# Tuning a minibinder against a Lysobacter recombinase

The target is a recombinase family protein from Lysobacter, or possibly one domain of it: MTTPLRIAVYCQTSVASPDHITVQRVTLVETLNQCCDVTPILSIYIDDGYCAHSQNRPGLQRLLQAAEARQIDCIAVLGRQHLSAKACDYEELMRVLEQKYRVSIMECEQAPVRIVRGAA

The starting binder has 85 residues: MSEEARKAFKKRLEILLRRGKRQMKEKKSKEEIEEFLDKREKKAEEQKKNIKFDGDDDDDDPRFLKILAMVVKIIIEKLREFLKQ

Predicted starting complex, target first:
Amino acid sequence: MTTPLRIAVYCQTSVASPDHITVQRVTLVETLNQCCDVTPILSIYIDDGYCAHSQNRPGLQRLLQAAEARQIDCIAVLGRQHLSAKACDYEELMRVLEQKYRVSIMECEQAPVRIVRGAA
Amino acid sequence: MSEEARKAFKKRLEILLRRGKRQMKEKKSKEEIEEFLDKREKKAEEQKKNIKFDGDDDDDDPRFLKILAMVVKIIIEKLREFLKQ
């Protein structure tokens, strides 16, 4: 018997657009329904109109607090660009999430969905 | 919904449909395909119960749930039509 994954769904736009956030939310939820055998438990975090390199991203801050509290197993984004503007910042975030919090990242724009772990 | 968002949504819907068609083709019999589609409908209903909104939700976002339900319905209908061809 497999327990459901606890997945933090993260939606972000650099220019505020509730309609584009809705597109991201729907796309991510349906993608996860397509690829997860056991229906996951989803928690949705949103940063509408915050650049991906901004220090003030309140949705991401709350997501990271949930990761620290061991409340999530995975973060689902359409692509890495929503979490970080630069590859080096993404690599650092990914390392901290895996090593410190044991959280994986799902890049859902990829076909098939790419699960990113802190590789060996 | 803005015209830019509608175009983005249409593009995303095509991707989701393409993924569903691929998953169907991976099944080895018509019975397995029908079970796959029935399972997708069941999972969609279950998912509605398992979504949690964090912080200050976007005005009880019933619009999101309505759109999600519509997308799931469209995808499943299109996959069943594809099966009958």
């Amino acid at each position: 018997m497999t327990t459901p994954l606890r997945i933090a769904v993260y939606c972000q736009t650099s220019v505020a657009s509730p309609d584009h956030i809705t597109v991201q939310r729907v796309t991510l939820v349906e993608t996860l329904n397509q690829c997860c055998d056991v229906t996951p438990i989803l928690s949705i975090y949103i940063d509408d109109g915050y650049c991906a390199h901004s220090q003030n991203r309140p949705g991401l801050q709350r997501l990271l607090q949930a990761a620290e509290a061991r409340q999530i197993d995975c973060i689902a984004v359409l692509g890495r660009q929503h979490l970080s503007a630069k590859a080096c910042d993404y690599e650092e975030l990914m390392r901290v999430l895996e090593q410190k919090y044991r959280v994986s990242i799902m890049e859902c724009e990829q076909a098939p969905v790419r699960i990113v772990r802190g590789a060996a | 919904m803005s015209e830019e968002a509608r175009k983005a949504f249409k593009k995303r819907l095509e991707i989701l449909l393409r993924r569903g068609k691929r998953q169907m083709k991976e099944k080895k019999s018509k019975e397995e395909i029908e079970e796959f589609l029935d399972k997708r409908e069941k999972k969609a209903e279950e998912q509605k119960k398992n979504i949690k909104f964090d912080g200050d939700d976007d005005d009880d976002d019933p619009r999101f749930l309505k759109i999600l339900a519509m997308v799931v319905k469209i995808i499943i209908e299109k996959l069943r039509e594809f099966l009958k061809q």

The site centres on a target helix running from about Pro18 to Gln34, the loop after it, and a strand from Ile41 to Tyr45. The binder sets three helices around this surface and pairs a short strand with the target's. Another target loop, around Cys108 to Gln110, lies beside the binder's first helix.

All structures and outcomes here are computed, so however plausible they look, none has been measured. Each trial makes substitutions in the binder and is compared with the parent, the best design up to that point.

## Trial 1: Arg19 to Tyr, Gln47 to Lys

We begin with tyrosine in place of Arg19 and lysine in place of Gln47. The arginine, in the first helix, hydrogen-bonds to target Thr31 and the backbone of Cys108, Glu109 and Gln110. The glutamine, in the second, lies against target Asn33, Thr39 and Leu42 and bonds to the Pro40 backbone.

Predicted affinity falls sharply, and the model cannot place the binder reliably. Either substitution could be responsible.

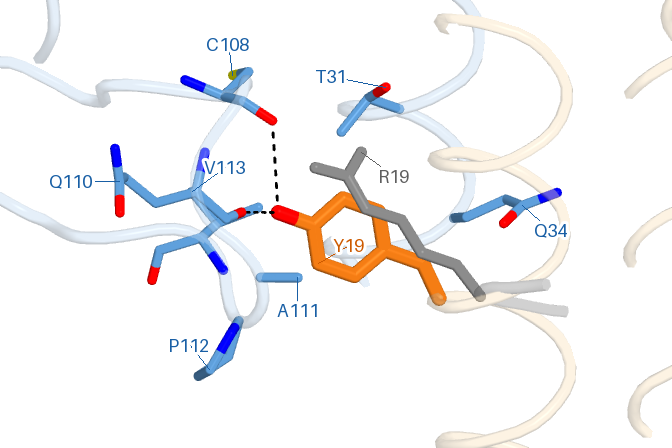
Tyrosine in place of Arg19 near target Thr31, Gln34 and Cys108, with the old side chain gray, the new one orange and target residues blue. Each close-up shows one of several predicted models, with close polar atoms joined by dashes; the text counts only contacts that most of the models share.

## Trial 2: Arg12 to Gln

Next comes glutamine in place of Arg12, a first-helix residue that rests on target Thr27 and forms a salt bridge with Glu109.

Predicted binding is improved, and this becomes the parent. Gln12 keeps both partners, trading the salt bridge for a hydrogen bond. A shorter, neutral side chain may fit more comfortably here.

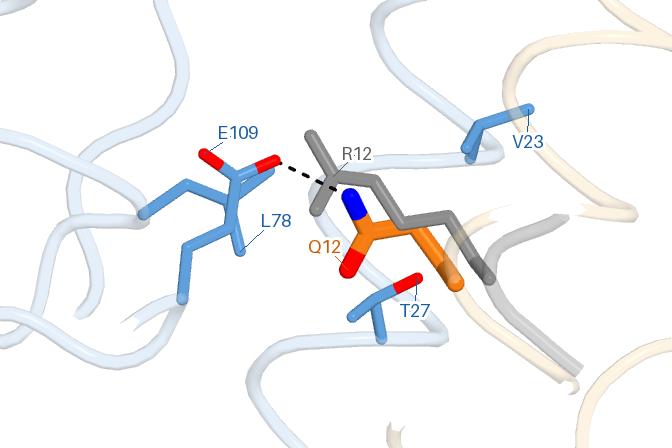
Glutamine in place of Arg12, with target Thr27 and Glu109.

## Trial 3: Ala8 to Asn, Arg19 to Ala, Ile67 to Thr

This trial puts asparagine in place of Ala8, alanine in place of Arg19 and threonine in place of Ile67. Ala8 grazes target His20 and Val23, Arg19 bonds to Thr31 and the Cys108 loop, and Ile67, in the third helix, covers Val26.

The combination is predicted to be very harmful. Asn8 stays peripheral and Thr67 touches target Thr22 and Val26, but Ala19 loses the arginine's hydrogen bonds, making it the likeliest culprit.

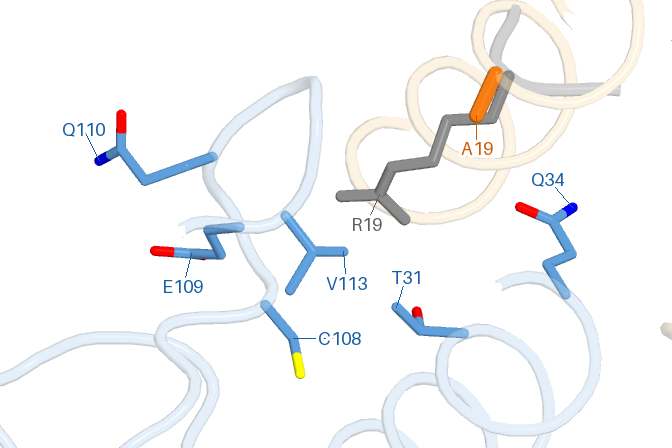
Alanine in place of Arg19, with target Thr31, Gln34, Cys108 and Gln110.

## Trial 4: Leu16 to Val

Here we have valine in place of Leu16, which leans from the first helix onto target Glu30 and Thr31.

Predicted binding is unchanged, so the parent stays. Valine loses that packing but keeps a backbone hydrogen bond to target Gln34, suggesting that leucine's extra reach adds little.

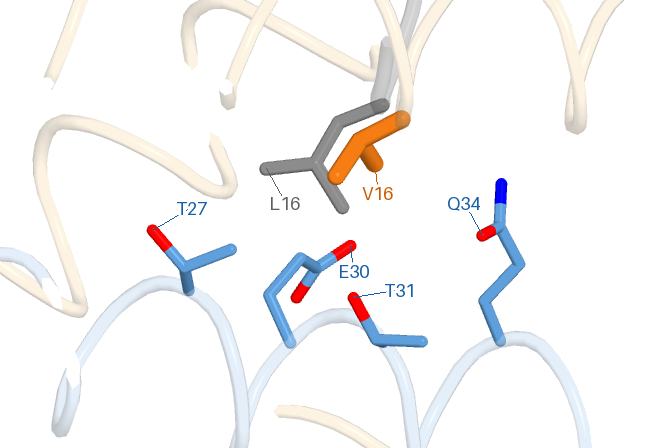
Valine in place of Leu16, with target Glu30, Thr31 and Gln34.

## Trial 5: Glu4 to Gln, Lys43 to Gln, Asp54 to Asn

Three charges go, with glutamine in place of both Glu4 and Lys43, and asparagine in place of Asp54. Glu4 brushes target His20, Lys43 bonds to the backbone of Asn33, Cys36 and Asp37, and Asp54 forms a salt bridge with Arg62.

The set is predicted to be harmless, though no better, and is dropped. Gln4 settles against target His20, Gln43 still bonds to Asn33 and Cys36, and Asn54 loses the salt bridge while holding the Ile44 backbone. These charges seem dispensable.

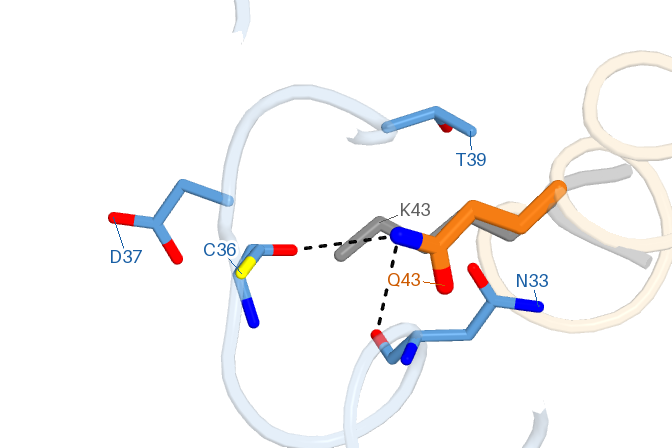
Glutamine in place of Lys43, with target Asn33, Cys36 and Asp37.

## Trial 6: Phe9 to Asp, Gly20 to Lys

The first helix receives aspartate in place of Phe9 and lysine in place of Gly20. Phe9 covers target Val23 and Val26, while Gly20 just reaches Gln34.

Predicted binding is greatly reduced, with no dependable bound structure. Burying a charge against valines is probably costly, although crowding by the lysine could also contribute.

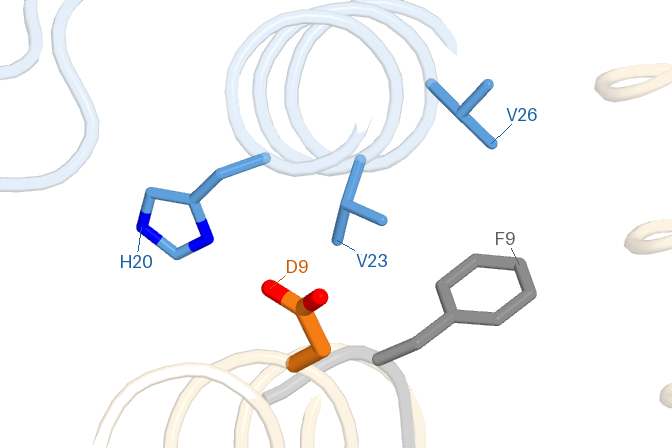
Aspartate in place of Phe9, with target His20, Val23 and Val26.

## Trial 7: Asn50 to Leu, Asp60 to Leu, Asp61 to Asn

Now we try leucine in place of both Asn50 and Asp60, and asparagine in place of Asp61. Asn50, just before the binder's strand, pairs backbones with target Leu42. In the third helix, Asp60 has no lasting contact and Asp61 forms a salt bridge with target Arg25.

Predicted affinity rises, and all three substitutions carry forward. Leu50 keeps the pairing and adds packing on target Thr39 and Ile41, Leu60 skims Arg25, and Asn61 hydrogen-bonds to it. The added nonpolar contact is a plausible explanation, but no substitution is tested alone.

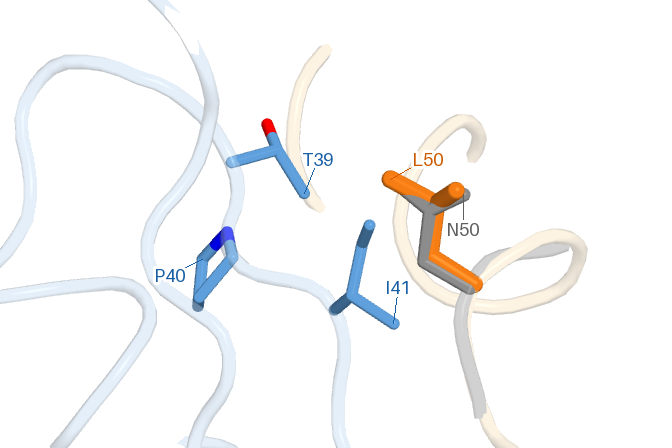
Leucine in place of Asn50, with target Thr39, Pro40 and Ile41.

## Trial 8: Ala8 to Met

This trial has methionine in place of Ala8, which only grazes target His20 and Val23.

Predicted affinity holds level, and alanine stays. Methionine does reach target Val23, but a flexible side chain at the rim probably gains little from the contact.

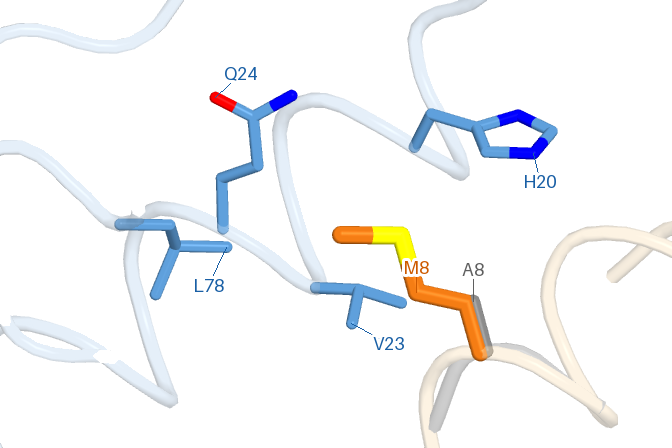
Methionine in place of Ala8, with target His20, Val23 and Gln24.

## Trial 9: Arg19 to Tyr, Leu60 to Val

The pair here is tyrosine in place of Arg19 and valine in place of Leu60. The arginine bonds to target Thr31 and the backbone of Cys108 and Gln110; the leucine skims Arg25.

Predicted affinity falls steeply. Val60 behaves much like leucine, whereas Tyr19 lies against target Gln34 and Pro112 without the arginine's hydrogen bonds. Their loss is the likelier cause.

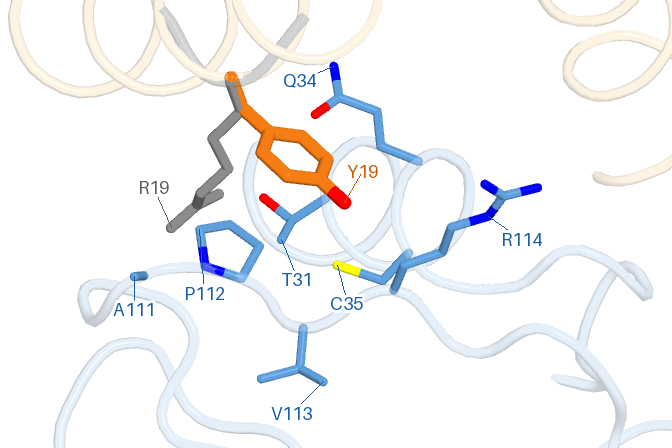
Tyrosine in place of Arg19, with target Thr31, Gln34 and Pro112.

## Trial 10: Arg19 to Leu

The only substitution is leucine in place of Arg19, the partner of target Thr31, Cys108 and Gln110.

Predicted binding is severely reduced. Leucine touches target Gln34 but cannot donate side-chain hydrogen bonds, and neighbouring first-helix contacts slip too. This isolates position 19 and fits the alanine and tyrosine results: arginine's long reach and multiple donors appear to tie the target's helix and loop to the binder.

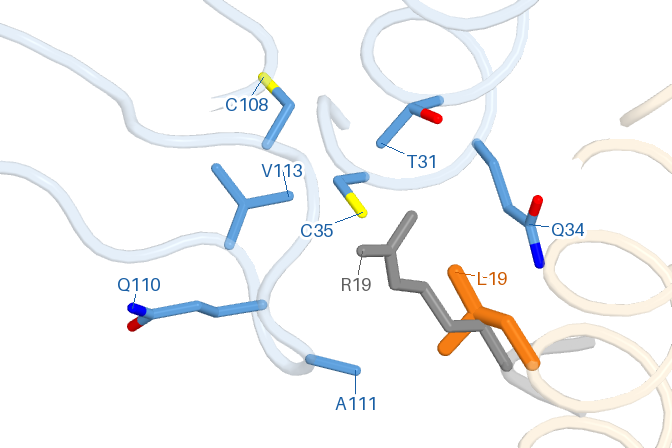
Leucine in place of Arg19, with target Thr31, Gln34, Cys108 and Gln110.

## Trial 11: Lys84 to Asn

Near the binder's C-terminus we try asparagine in place of Lys84, which has no lasting target contact.

The substitution is predicted to be harmless and is not kept. Asparagine is likewise out of the target's reach.

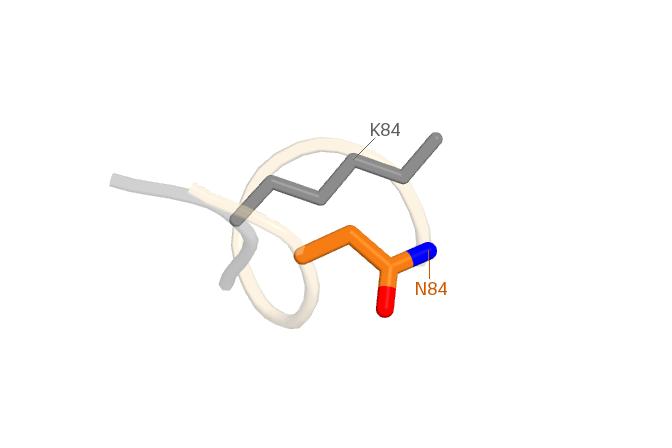
Asparagine in place of Lys84, with no target residue close enough to draw.

## Trial 12: Asn61 to Gln

Next is glutamine in place of Asn61, which hydrogen-bonds to target Arg25.

Predicted binding is essentially unchanged, and the parent stands. The longer amide makes no persistent contact, so that hydrogen bond seems to be worth little by itself.

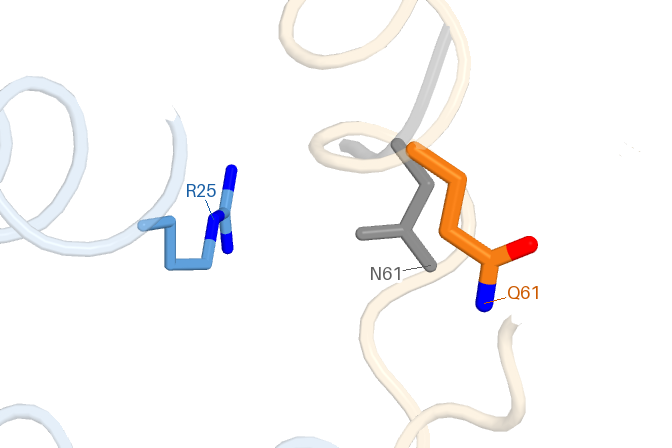
Glutamine in place of Asn61, with target Arg25.

## Trial 13: Val72 to Lys

The third helix takes lysine in place of Val72, which lightly touches target Glu30.

Predicted affinity neither rises nor falls appreciably, so valine remains. Lys72 forms a salt bridge with target Glu30, but binder Lys43 and Gln47 exchange or lose contacts, perhaps offsetting any gain.

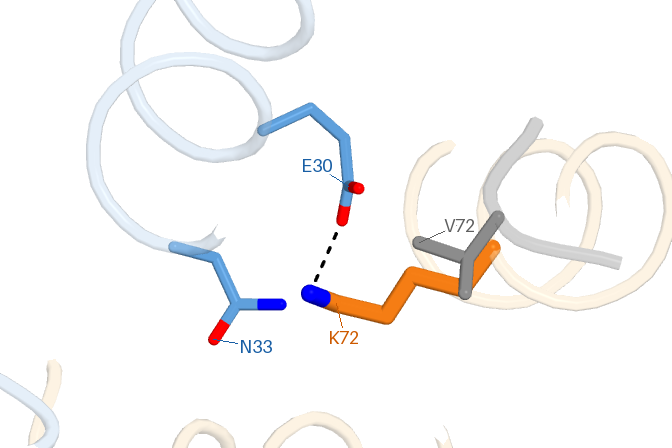
Lysine in place of Val72, with target Glu30 and Asn33.

## Trial 14: Leu50 to Ile, Arg63 to Thr, Phe64 to Ala

This trial combines isoleucine in place of Leu50, threonine in place of Arg63 and alanine in place of Phe64. Leu50 contacts target Thr39, Ile41 and Leu42, Arg63 brushes Asp19, and Phe64 spans Arg25, Val26 and Ile44.

Predicted binding is reduced. Ile50 keeps only target Thr39, losing the backbone pairing, Thr63 loses touch with the target, and Ala64 hardly reaches the ring's former partners. Both the weakened pairing and the missing ring could matter.

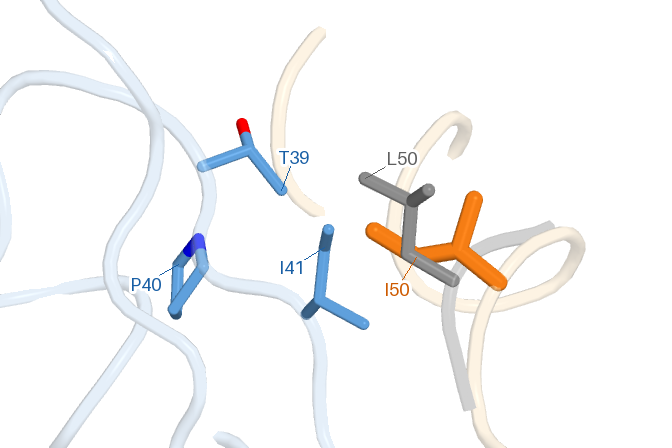
Isoleucine in place of Leu50, with target Thr39, Pro40 and Ile41.

## Trial 15: Glu4 to Tyr, Ala5 to Ser, Ile51 to Ser

Here we have tyrosine in place of Glu4, and serine in place of both Ala5 and Ile51. Glu4 brushes target His20, Ala5 touches Asp19 and His20, and Ile51, in the binder's strand, nestles against Leu42 and Ile44.

Together they are predicted to be harmful. Tyr4 packs against target His20 and Ser5 hydrogen-bonds to it, but Ser51 gives up most of isoleucine's nonpolar contact, which probably outweighs those additions.

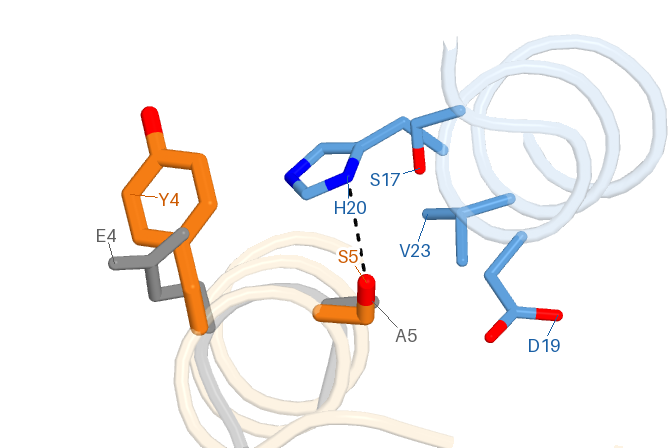
Serine in place of Ala5 and tyrosine in place of Glu4, with target Asp19 and His20.

## Trial 16: Phe9 to Leu, Lys52 to His

We now try leucine in place of Phe9 and histidine in place of Lys52. Phe9 covers target Val23, Val26 and Thr27. Lys52 lies over target Ile41 and Ser43 and pairs backbones with Leu42 and Ile44.

The pair is predicted to be helpful, giving a new parent. Leu9 only grazes the valines, His52 keeps just the backbone pairing, and binder Leu60 now reaches target Pro18. With both substituted positions touching less, the contacts do not readily explain the gain.

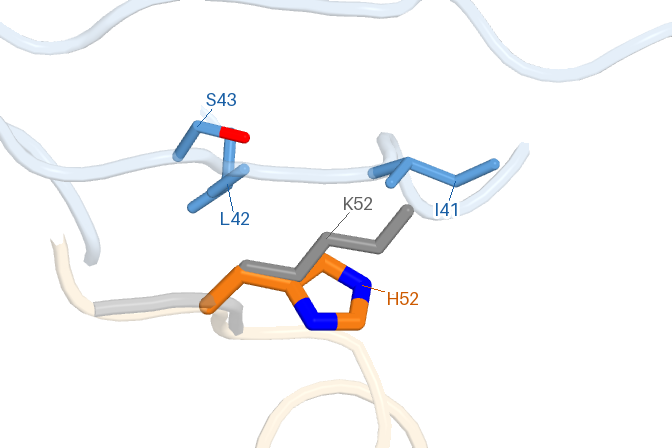
Histidine in place of Lys52, with target Ile41, Leu42 and Ser43.

## Trial 17: Ser2 to Arg, Glu46 to Ser

This trial puts arginine in place of Ser2 and serine in place of Glu46. The Ser2 backbone bonds to target Asp19, while Glu46, in the second helix, both touches and hydrogen-bonds to target Thr39.

Predicted affinity falls dramatically, and no convincing complex emerges. Serine may be too short to reach target Thr39, or arginine may disturb the start of the first helix.

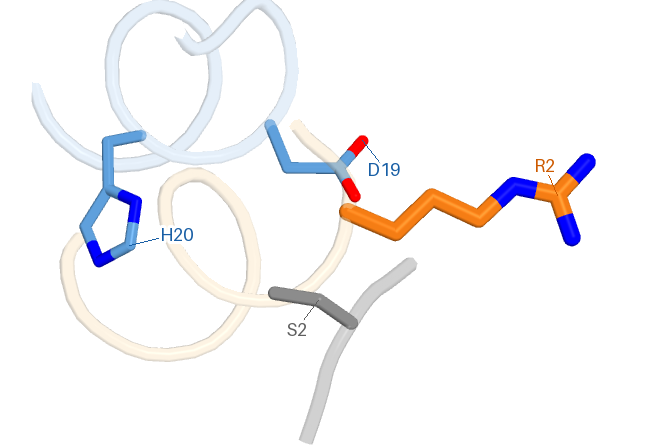
Arginine in place of Ser2, overlaid on the parent's pose, with target Asp19 and His20.

## Trial 18: Phe53 to Leu

The binder's strand receives leucine in place of Phe53, which rests on target Ile44.

Predicted binding is reduced. Leucine still touches target Ile44, but binder Leu60 and Asn61 lose their hold on Pro18 and Arg25. The larger ring may help position the third helix.

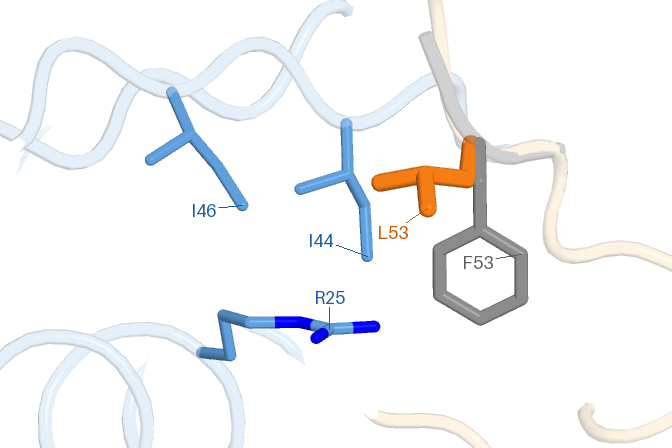
Leucine in place of Phe53, with target Arg25, Ile44 and Ile46.

## Trial 19: Gln47 to Asp

Here the substitution is aspartate in place of Gln47, which sits among target Asn33, Thr39 and Leu42 and bonds to the Pro40 backbone.

It is predicted to be very harmful, leaving the binder's placement uncertain. Aspartate is shorter, charged and unable to donate a hydrogen bond to a backbone carbonyl. Together with the earlier lysine variant, this suggests that the pocket prefers a neutral amide.

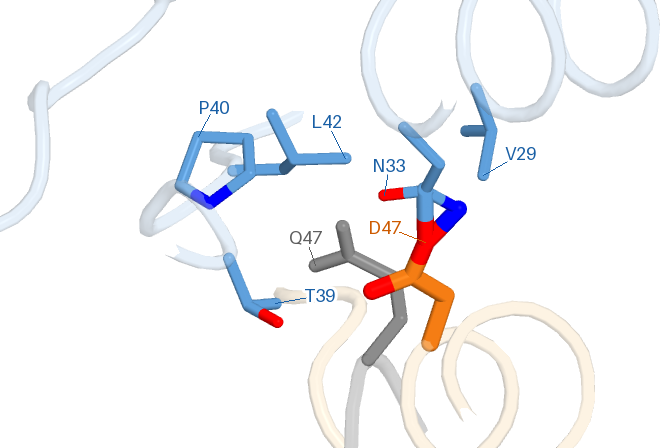
Aspartate in place of Gln47, with target Asn33, Thr39, Pro40 and Leu42.

## What this target wants

The best design comes from trial 16 and carries Leu9, Gln12, Leu50, His52, Leu60 and Asn61. Its interface is modelled with confidence, and its predicted binding is greatly improved over the start: MSEEARKALKKQLEILLRRGKRQMKEKKSKEEIEEFLDKREKKAEEQKKLIHFDGDDDDLNPRFLKILAMVVKIIIEKLREFLKQ

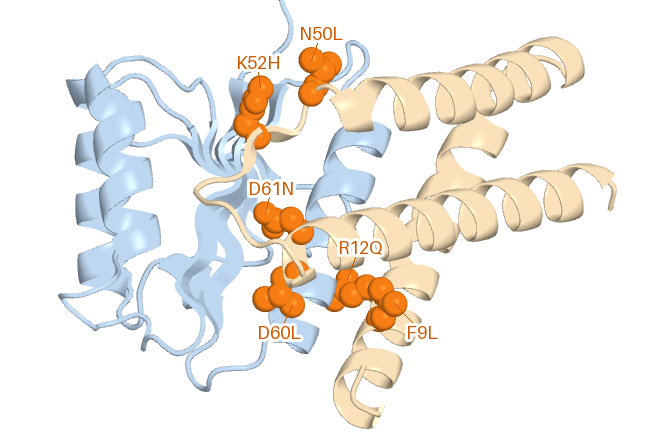
The whole final complex, with the target pale blue, the binder pale orange and the side chains that differ from the start as orange spheres.

The predictions favor two polar anchors on the binder: arginine at 19, reaching target Thr31 and the Cys108 and Gln110 backbone, and glutamine at 47, bonding to the Pro40 backbone. They also prefer glutamine to arginine at 12.

Along the target's strand, they favor intact backbone pairing with Leu42 and Ile44, backed by large nonpolar side chains. The case for binder Phe53 is direct; those for Leu50, Ile51 and Phe64 rest on combined substitutions. Position 9 appears to suit a nonpolar residue, though it need not be aromatic.

The things to avoid, on these predictions, are replacing Arg19, putting a charge at 47 or probably at 9, shrinking the nonpolar cluster, and changing Ser2 and Glu46 together. Extra rim contacts and salt bridges, such as those from Met8 or Lys72, bring no clear predicted benefit.